# Designing a minibinder for a SAM-dependent methyltransferase

The target is a SAM-dependent methyltransferase from a Chloroflexota bacterium.

Target sequence: MRLPRLPRRLQALLALLPPARSVADVGAGHGALALHLAARHVARVIATEAAPGPYQELRRNLDAWGATQMVEARLGNGLAPLERGEVEGVVAAGMGARSLLKICADAADRDVAWVALQCVQDPELIEPWRKRHGWQTLASCPVHERGHQYLVWLLKVAR

Starting binder: MTEEELLEAYDAIIDSEDATEEEFLEVIEKFKEFYKRTGDVRLFPYVYGLQDIAQDYGNDEAKDLGDAFEEIRANR

Predicted starting complex, target first:
């Protein structure tokens, strides 16, 4: 069985990603994006879910796809289950800007090099925050999908 | 329905700009029928892809799609 095709907003997000050996997929859902990261030869993927039910579902899906050697599921909110230096990059998709910006702040504390974001609510909050904290936009892409406009971002974490 | 035919139906609905709720429900029913026949647990990440698109139908229409998705999950 081939991997599920991602919606256009997530395809656009993946297209922005720089090469990386290790990536966290925060709020991984059922694991489709994490599976795509593993298929792109990311050597280590950490997929997180905040609640026990969704976390167990994520684990079952990764096991069913034979992906547990490359994708590690963790229970925790945002980047709480990650340690400093564990991942080069963070991907966070399908979230409102306030949740995304908390992940950005926590990524800085963990020596993360870049964060890729797909925002579904209040995206206008991201650019002012990025400027205030001295982060750089490495890439962004407007995406039209089913009558909605989304923005995906690749941000370089400031020191 | 073969696995490939099911996956082509999935791709078509994911890529569609103008799919109706009825068309989404038809694809969900194909996934239910395929799962009942095969027991293939690899289908559950596809359910996420369908739920992600379903949010475009608004609250009342999304509820019906959500119930259909939960029915697939409940039979796992």
């Amino acid at each position: 069985m081939r991997l599920p095709r991602l919606p256009r907003r997530l395809q656009a997000l993946l297209a922005l990603l720089p090469p990386a050996r290790s990536v966290a997929d925060v709020g991984a859902g059922h694991g489709a994006l994490a599976l795509h990261l593993a298929a792109r030869h990311v050597a280590r993927v950490i997929a997180t879910e905040a609640a026990p039910g969704p976390y167990q579902e994520l684990r079952r899906n990764l096991d069913a796809w034979g992906a547990t050697q490359m994708v590690e599921a963790r229970l925790g909110n945002g980047l709480a289950p990650l340690e400093r230096g564990e991942v080069e990059g963070v991907v966070a998709a399908g979230m409102g800007a306030r949740s995304l910006l908390k992940i950005c702040a926590d990524a800085a504390d963990r020596d993360v090099a870049w964060v890729a974001l797909q925002c579904v609510q209040d995206p206008e909050l991201i650019e002012p925050w990025r400027k205030r904290h001295g982060w750089q936009t490495l890439a962004s892409c407007p995406v039209h999908e089913r009558g909605h406009q989304y923005l995906v971002w690749l941000l370089k974490v400031a020191r | 329905m073969t696995e490939e035919e099911l996956l082509e139906a999935y791709d078509a609905i994911i890529d569609s700009e103008d799919a109706t709720e009825e068309e989404f429900l038809e694809v969900i029913e194909k996934f239910k029928e395929f799962y009942k026949r095969t027991g293939d647990v690899r289908l559950f990440p596809y359910v996420y892809g369908l739920q992600d698109i379903a949010q475009d139908y608004g609250n009342d229409e999304a509820k019906d799609l959500g119930d259909a998705f939960e029915e697939i999950r409940a039979n796992r």

The structures and binding effects described here are a model's predictions, not measurements.

## 1. I14→L and S16→N

This mutant is predicted to bind much worse than the starting binder, our first reference. In helix 1, L14 packs against target R5, which I14 only grazed, and N16 keeps the loop's backbone hydrogen bond to target R146. Packing on target M1 and P4 thins, but the local changes offer no clear explanation.

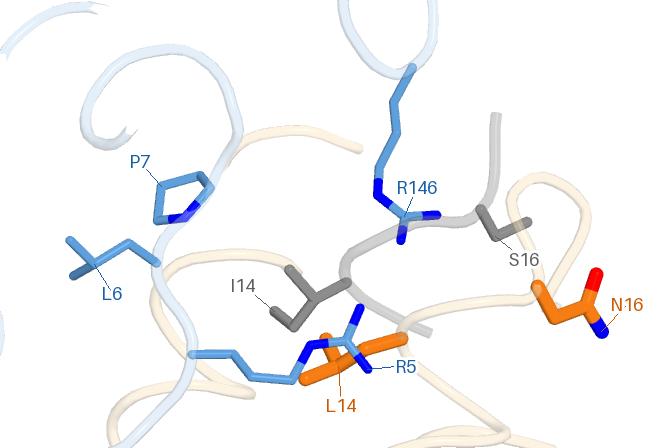
I14→L and S16→N near target R5, L6, P7 and R146, with old side chains gray, new ones orange and target residues blue. Only one of the repeated predictions is pictured each time, with dashes for its possible hydrogen bonds; the description keeps to bonds found in a majority of the models.

## 2. E17→W and L43→Y

Predicted binding is sharply reduced, and the model cannot place the binder reliably. Loop residue E17 had a salt bridge to target R8, which tryptophan cannot make. L43, in helix 3, lay against target M1, where tyrosine may be too bulky.

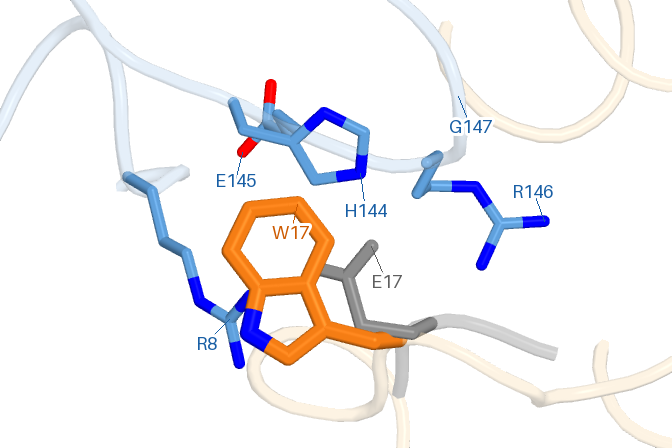
E17→W laid onto the reference pose, near target R8, E145 and R146.

## 3. F24→M and F44→Y

These replacements are expected to hurt considerably. F24, in helix 2, rested on target R146, and F44, in helix 3, brushed target H30, E57 and N61. Neither successor holds a steady contact, and binder R76 loses its links to target E57 and N61.

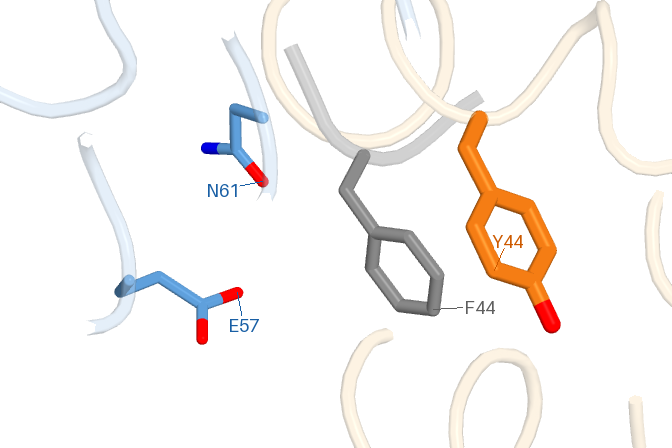
F44→Y beside target E57 and N61.

## 4. V41→L and Y57→L

The mutant is expected to be a far weaker binder, with no dependable pose. In helix 3, V41 only skimmed target A64, while Y57 hydrogen-bonded to target R146. Leucine cannot supply that bond, but the pair does not reveal which replacement matters.

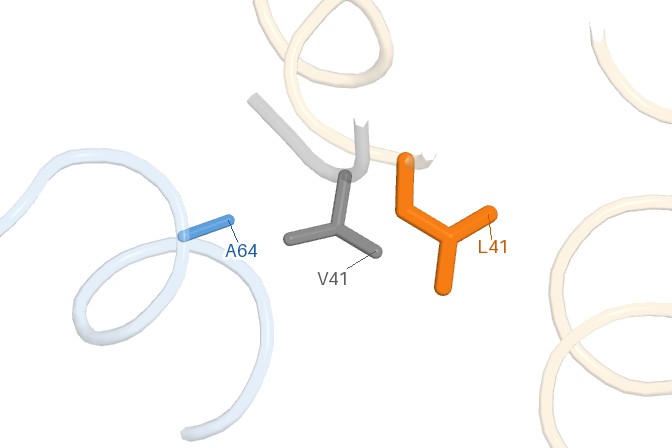
V41→L beside target A64.

## 5. D40→M and Y48→T

Predicted binding is essentially unchanged, so the reference stays. M40, in the loop before helix 3, packs on target M1, which the aspartate hardly reached. The smaller T48 trades tyrosine's contact with target H30 for one with A32, while binder F44 takes up H30. Gains and losses may simply balance.

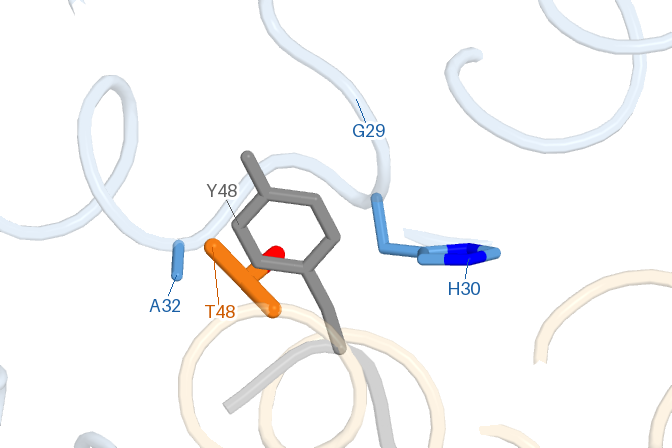
Y48→T near target G29, H30 and A32.

## 6. F24→Q and F44→Q

This pair is expected to reduce affinity greatly, and the pose becomes uncertain. Polar amides replace the ring that lay on target R146 and the one near target H30. Both changes to this pair fare badly despite modest target contacts, so the phenylalanines may also support the binder's fold.

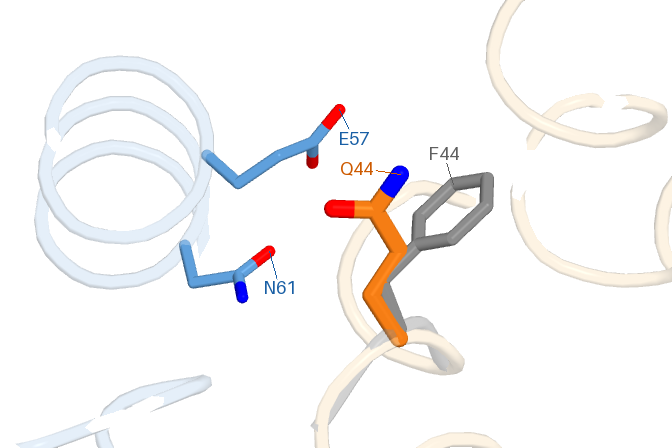
F44→Q near target E57 and N61.

## 7. E3→D and Y10→M

The mutant is predicted to bind far worse and has no reliable placement. In helix 1, E3 packed on target M1, while Y10 lay against target P4 and R5 and hydrogen-bonded to the R5 backbone. Aspartate has less reach, and methionine lacks both ring and hydroxyl, so either could loosen the hold on the target's N-terminus.

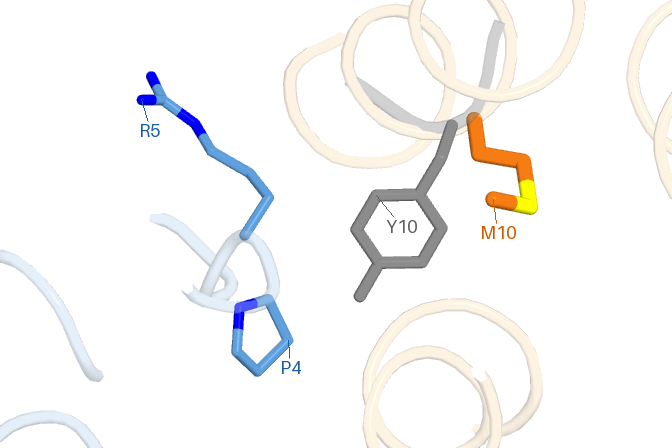
Y10→M beside target P4 and R5.

## 8. R42→K and Y48→N

Predicted binding falls steeply, leaving no trustworthy pose. R42, early in helix 3, spanned target M1, A64 and W65, and Y48 leaned on target H30. Lysine keeps the charge but not arginine's broad, flat end, which may matter here, though N48 could also be responsible.

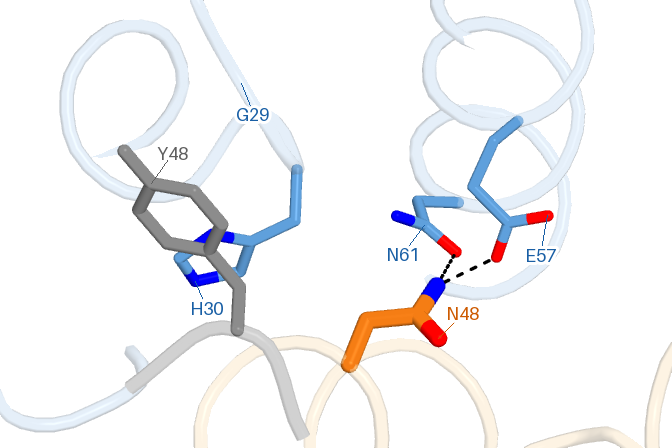
Y48→N near target G29, H30, E57 and N61.

## 9. E8→Y and R76→Q

These replacements are expected to make little difference, and neither is kept. Binder position 8, in helix 1, only grazes target R2 with either side chain. The terminal Q76 gives up a salt bridge to target E57 and a hydrogen bond to N61, but also escapes the like charge of target R60. Those contacts appear dispensable.

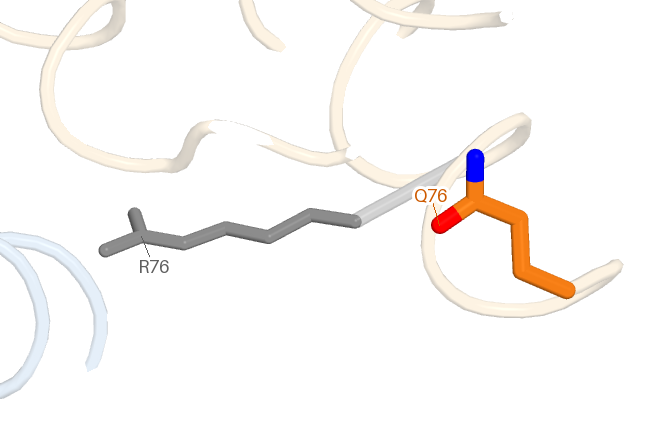
R76→Q with the old binder laid onto the new pose, and no target residue close enough to draw.

## 10. R42→G and R76→Q

A much weaker binder is expected. Glycine loses all of R42's contacts with target M1, A64 and W65, and helix 1 loses contacts with target M1, R2 and P4. Since R76→Q was tolerated in mutant 9, R42→G is the likelier cause.

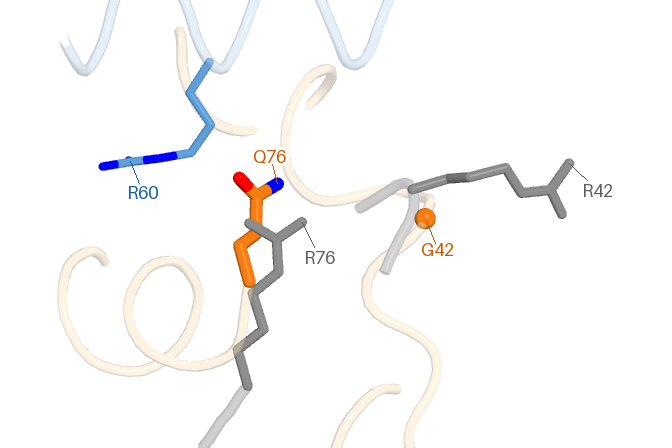
R42→G and R76→Q with the old binder laid onto the new pose, and target R60 drawn.

## 11. D15→V and Y46→R

The pair is expected to hurt badly, and the model finds no convincing pose. Valine removes helix 1's salt bridge from D15 to target R5. Y46, in helix 3, sat among target M1, P4 and W65 and hydrogen-bonded to the R2 backbone. Arginine probably suits that greasy patch poorly, especially with target arginines nearby.

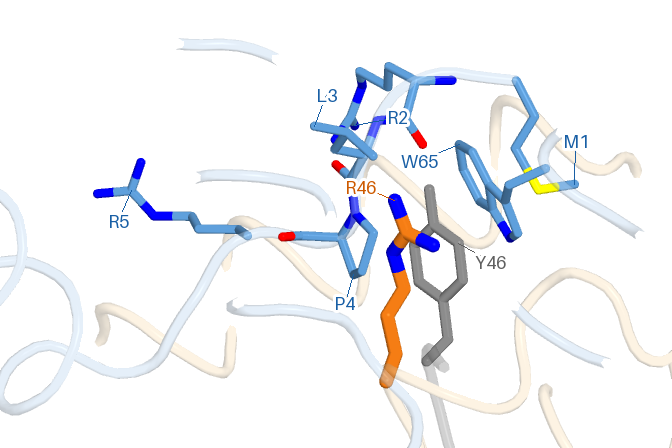
Y46→R laid onto the reference pose, among target M1, R2, P4, R5 and W65.

## 12. R42→Q and F44→Q

Predicted binding is greatly reduced. Q42 only skims target M1, A64 and W65, where arginine packed, and Q44 makes just glancing contact with target N61 and A64. Binder E3 and L43 also come off target M1, suggesting that this end of the interface loosens.

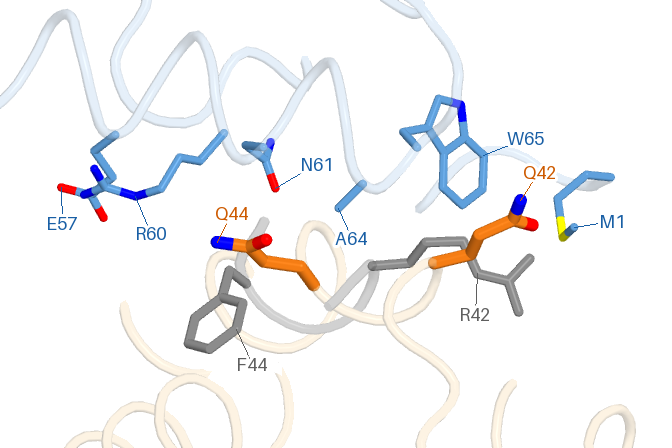
R42→Q and F44→Q near target M1, N61, A64 and W65.

## 13. L7→E and Y57→I

Predicted binding is improved, and this mutant becomes the reference. In helix 1, L7 already packed on target R2; E7 keeps that contact, adds a salt bridge to it and reaches target M1. I57 gives up tyrosine's hydrogen bond to target R146, while binder P45 gains packing on target P4, A32 and L35.

The new charge pair is a plausible source of the gain, though it is not isolated. The Y57 bond appears unnecessary, so its loss alone is unlikely to explain mutant 4.

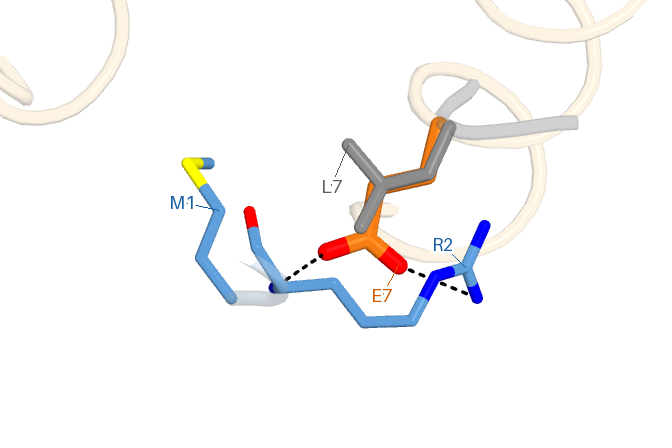
L7→E beside target M1 and R2.

## 14. R42→Y and V47→S

This mutant is predicted to bind much worse than the new reference. Y42 keeps contact with target A64 and W65 but no longer covers M1. Further along helix 3, S47 swaps valine's packing on target H30 for a hydrogen bond. Every replacement of R42 has now accompanied a large predicted loss, though always with a second change.

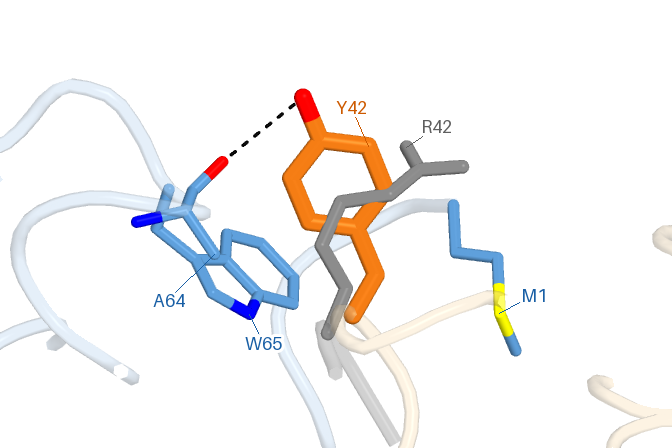
R42→Y near target M1, A64 and W65.

## 15. Y10→E and Y46→M

These replacements are expected to reduce affinity substantially. E10 gains a salt bridge to target R2 but loses the packing on P4 and the bond to the R5 backbone. M46 still touches target M1 and P4 but cannot bond to the R2 backbone. An extra charge pair seems poor compensation for two tyrosines that both pack and hydrogen-bond.

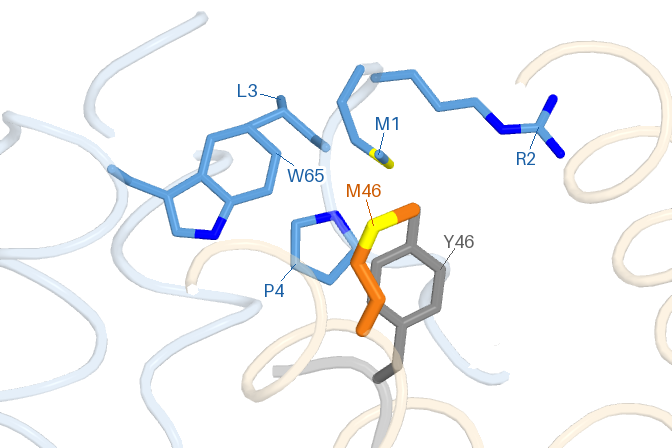
Y46→M among target M1, R2, P4 and W65.

## 16. I14→L and Y48→D

The mutant is expected to be a stronger binder and takes over as the reference. L14 extends isoleucine's packing on target R5 to L6 and P7. Y48, which in the outgoing reference lay on target P7 and L10, gives way to an aspartate that hydrogen-bonds to the target backbone at H30, G31 and A32, and to the H30 side chain.

A short carboxylate suits a glycine-rich loop offering backbone NH groups. L14 also appeared in mutant 1, so its effect may depend on context, or S16→N may have caused that loss.

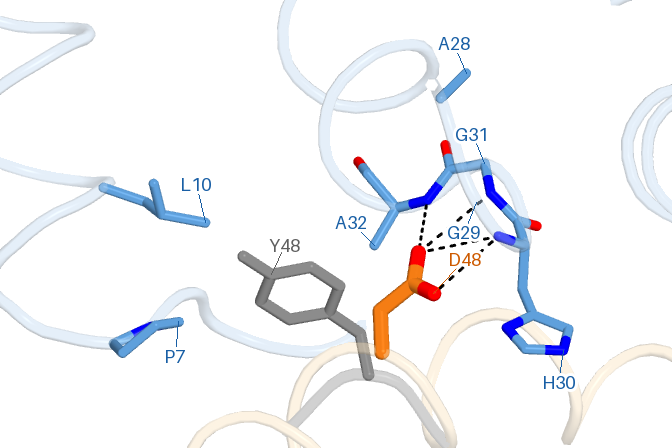
Y48→D with target P7, L10 and the loop from A28 to A32.

## 17. P45→D and D48→R

Predicted binding drops heavily. R48 abandons the hydrogen bonds to the target's H30–A32 stretch and packs on target L10 instead. D45 gains hydrogen bonds to target A32 and W65, but loses proline's contact with L35 and puts a charge in a largely nonpolar site. Both changes are plausible liabilities.

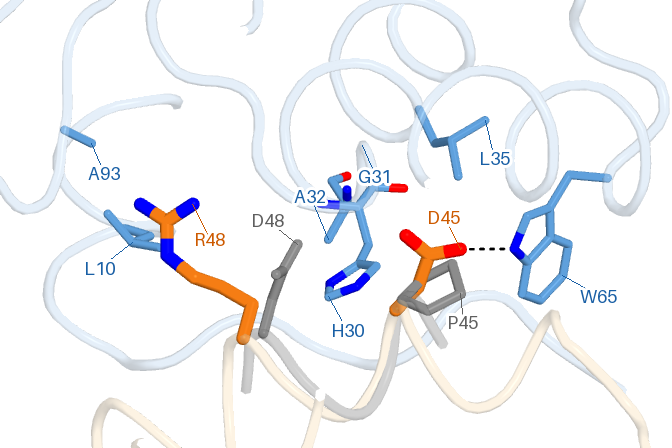
P45→D and D48→R near target L10, H30, A32, L35 and W65.

## 18. D15→E and D56→E

Predicted binding is about the same, and the reference stands. The longer E15 loses the salt bridge to target R5. In helix 3, E56 keeps the salt bridge to target R146 and the hydrogen bond to Y150, but drops the link to R9. Both positions seem to tolerate a longer acid.

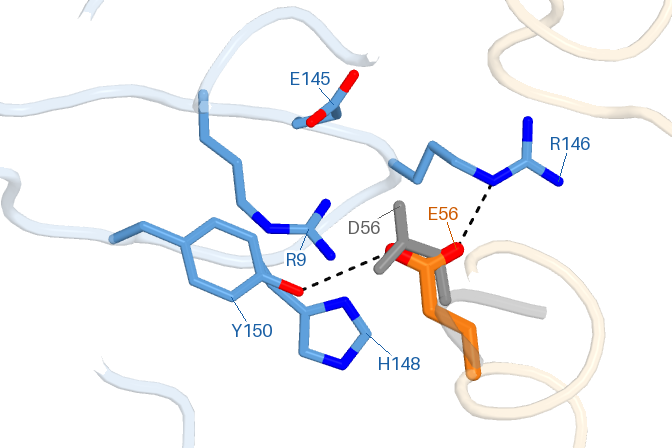
D56→E near target R9, R146, H148 and Y150.

## What this target wants

The best design is mutant 16, carrying L7→E, I14→L, Y48→D and Y57→I. It is predicted to bind far better than the start, with a confidently modelled interface.

Final binder: MTEEELEEAYDAILDSEDATEEEFLEVIEKFKEFYKRTGDVRLFPYVDGLQDIAQDIGNDEAKDLGDAFEEIRANR

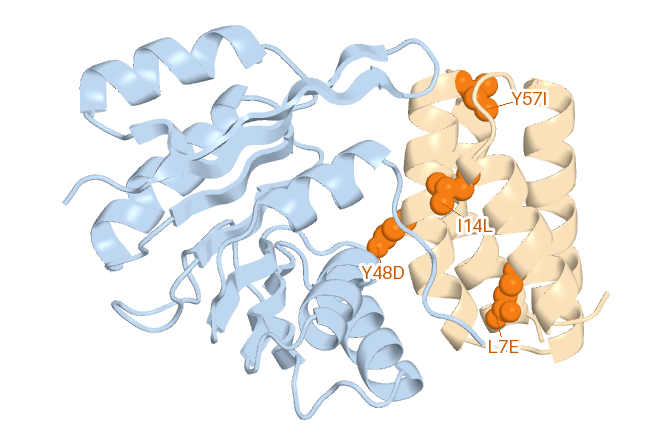
The final complex, with the target pale blue, the binder pale orange and the replaced side chains as orange spheres.

Because replacements came in pairs, individual preferences are inferences. The predictions favor acids facing the target's arginines: binder E7 and D11 at R2, D11 and D15 at R5, E17 at R8, and D52 and D56 at R9, with D56 also reaching R146.

They also favor close packing along the target's N-terminus and neighboring helices. Binder Y10 and Y46 combine aromatic surface with bonds to the target backbone, L14 covers target R5 to P7, and R42 spans target M1, A64 and W65. Binder P45 supplies a compact nonpolar contact with target A32 and L35, and D48 a short acid for the loop at target H30.

The changes to avoid, on these predictions, are replacing binder R42 or either interface tyrosine, making F24 and F44 more polar, and combining an acid at position 45 with arginine at 48. Binder positions 8, 40 and 76 appear more forgiving.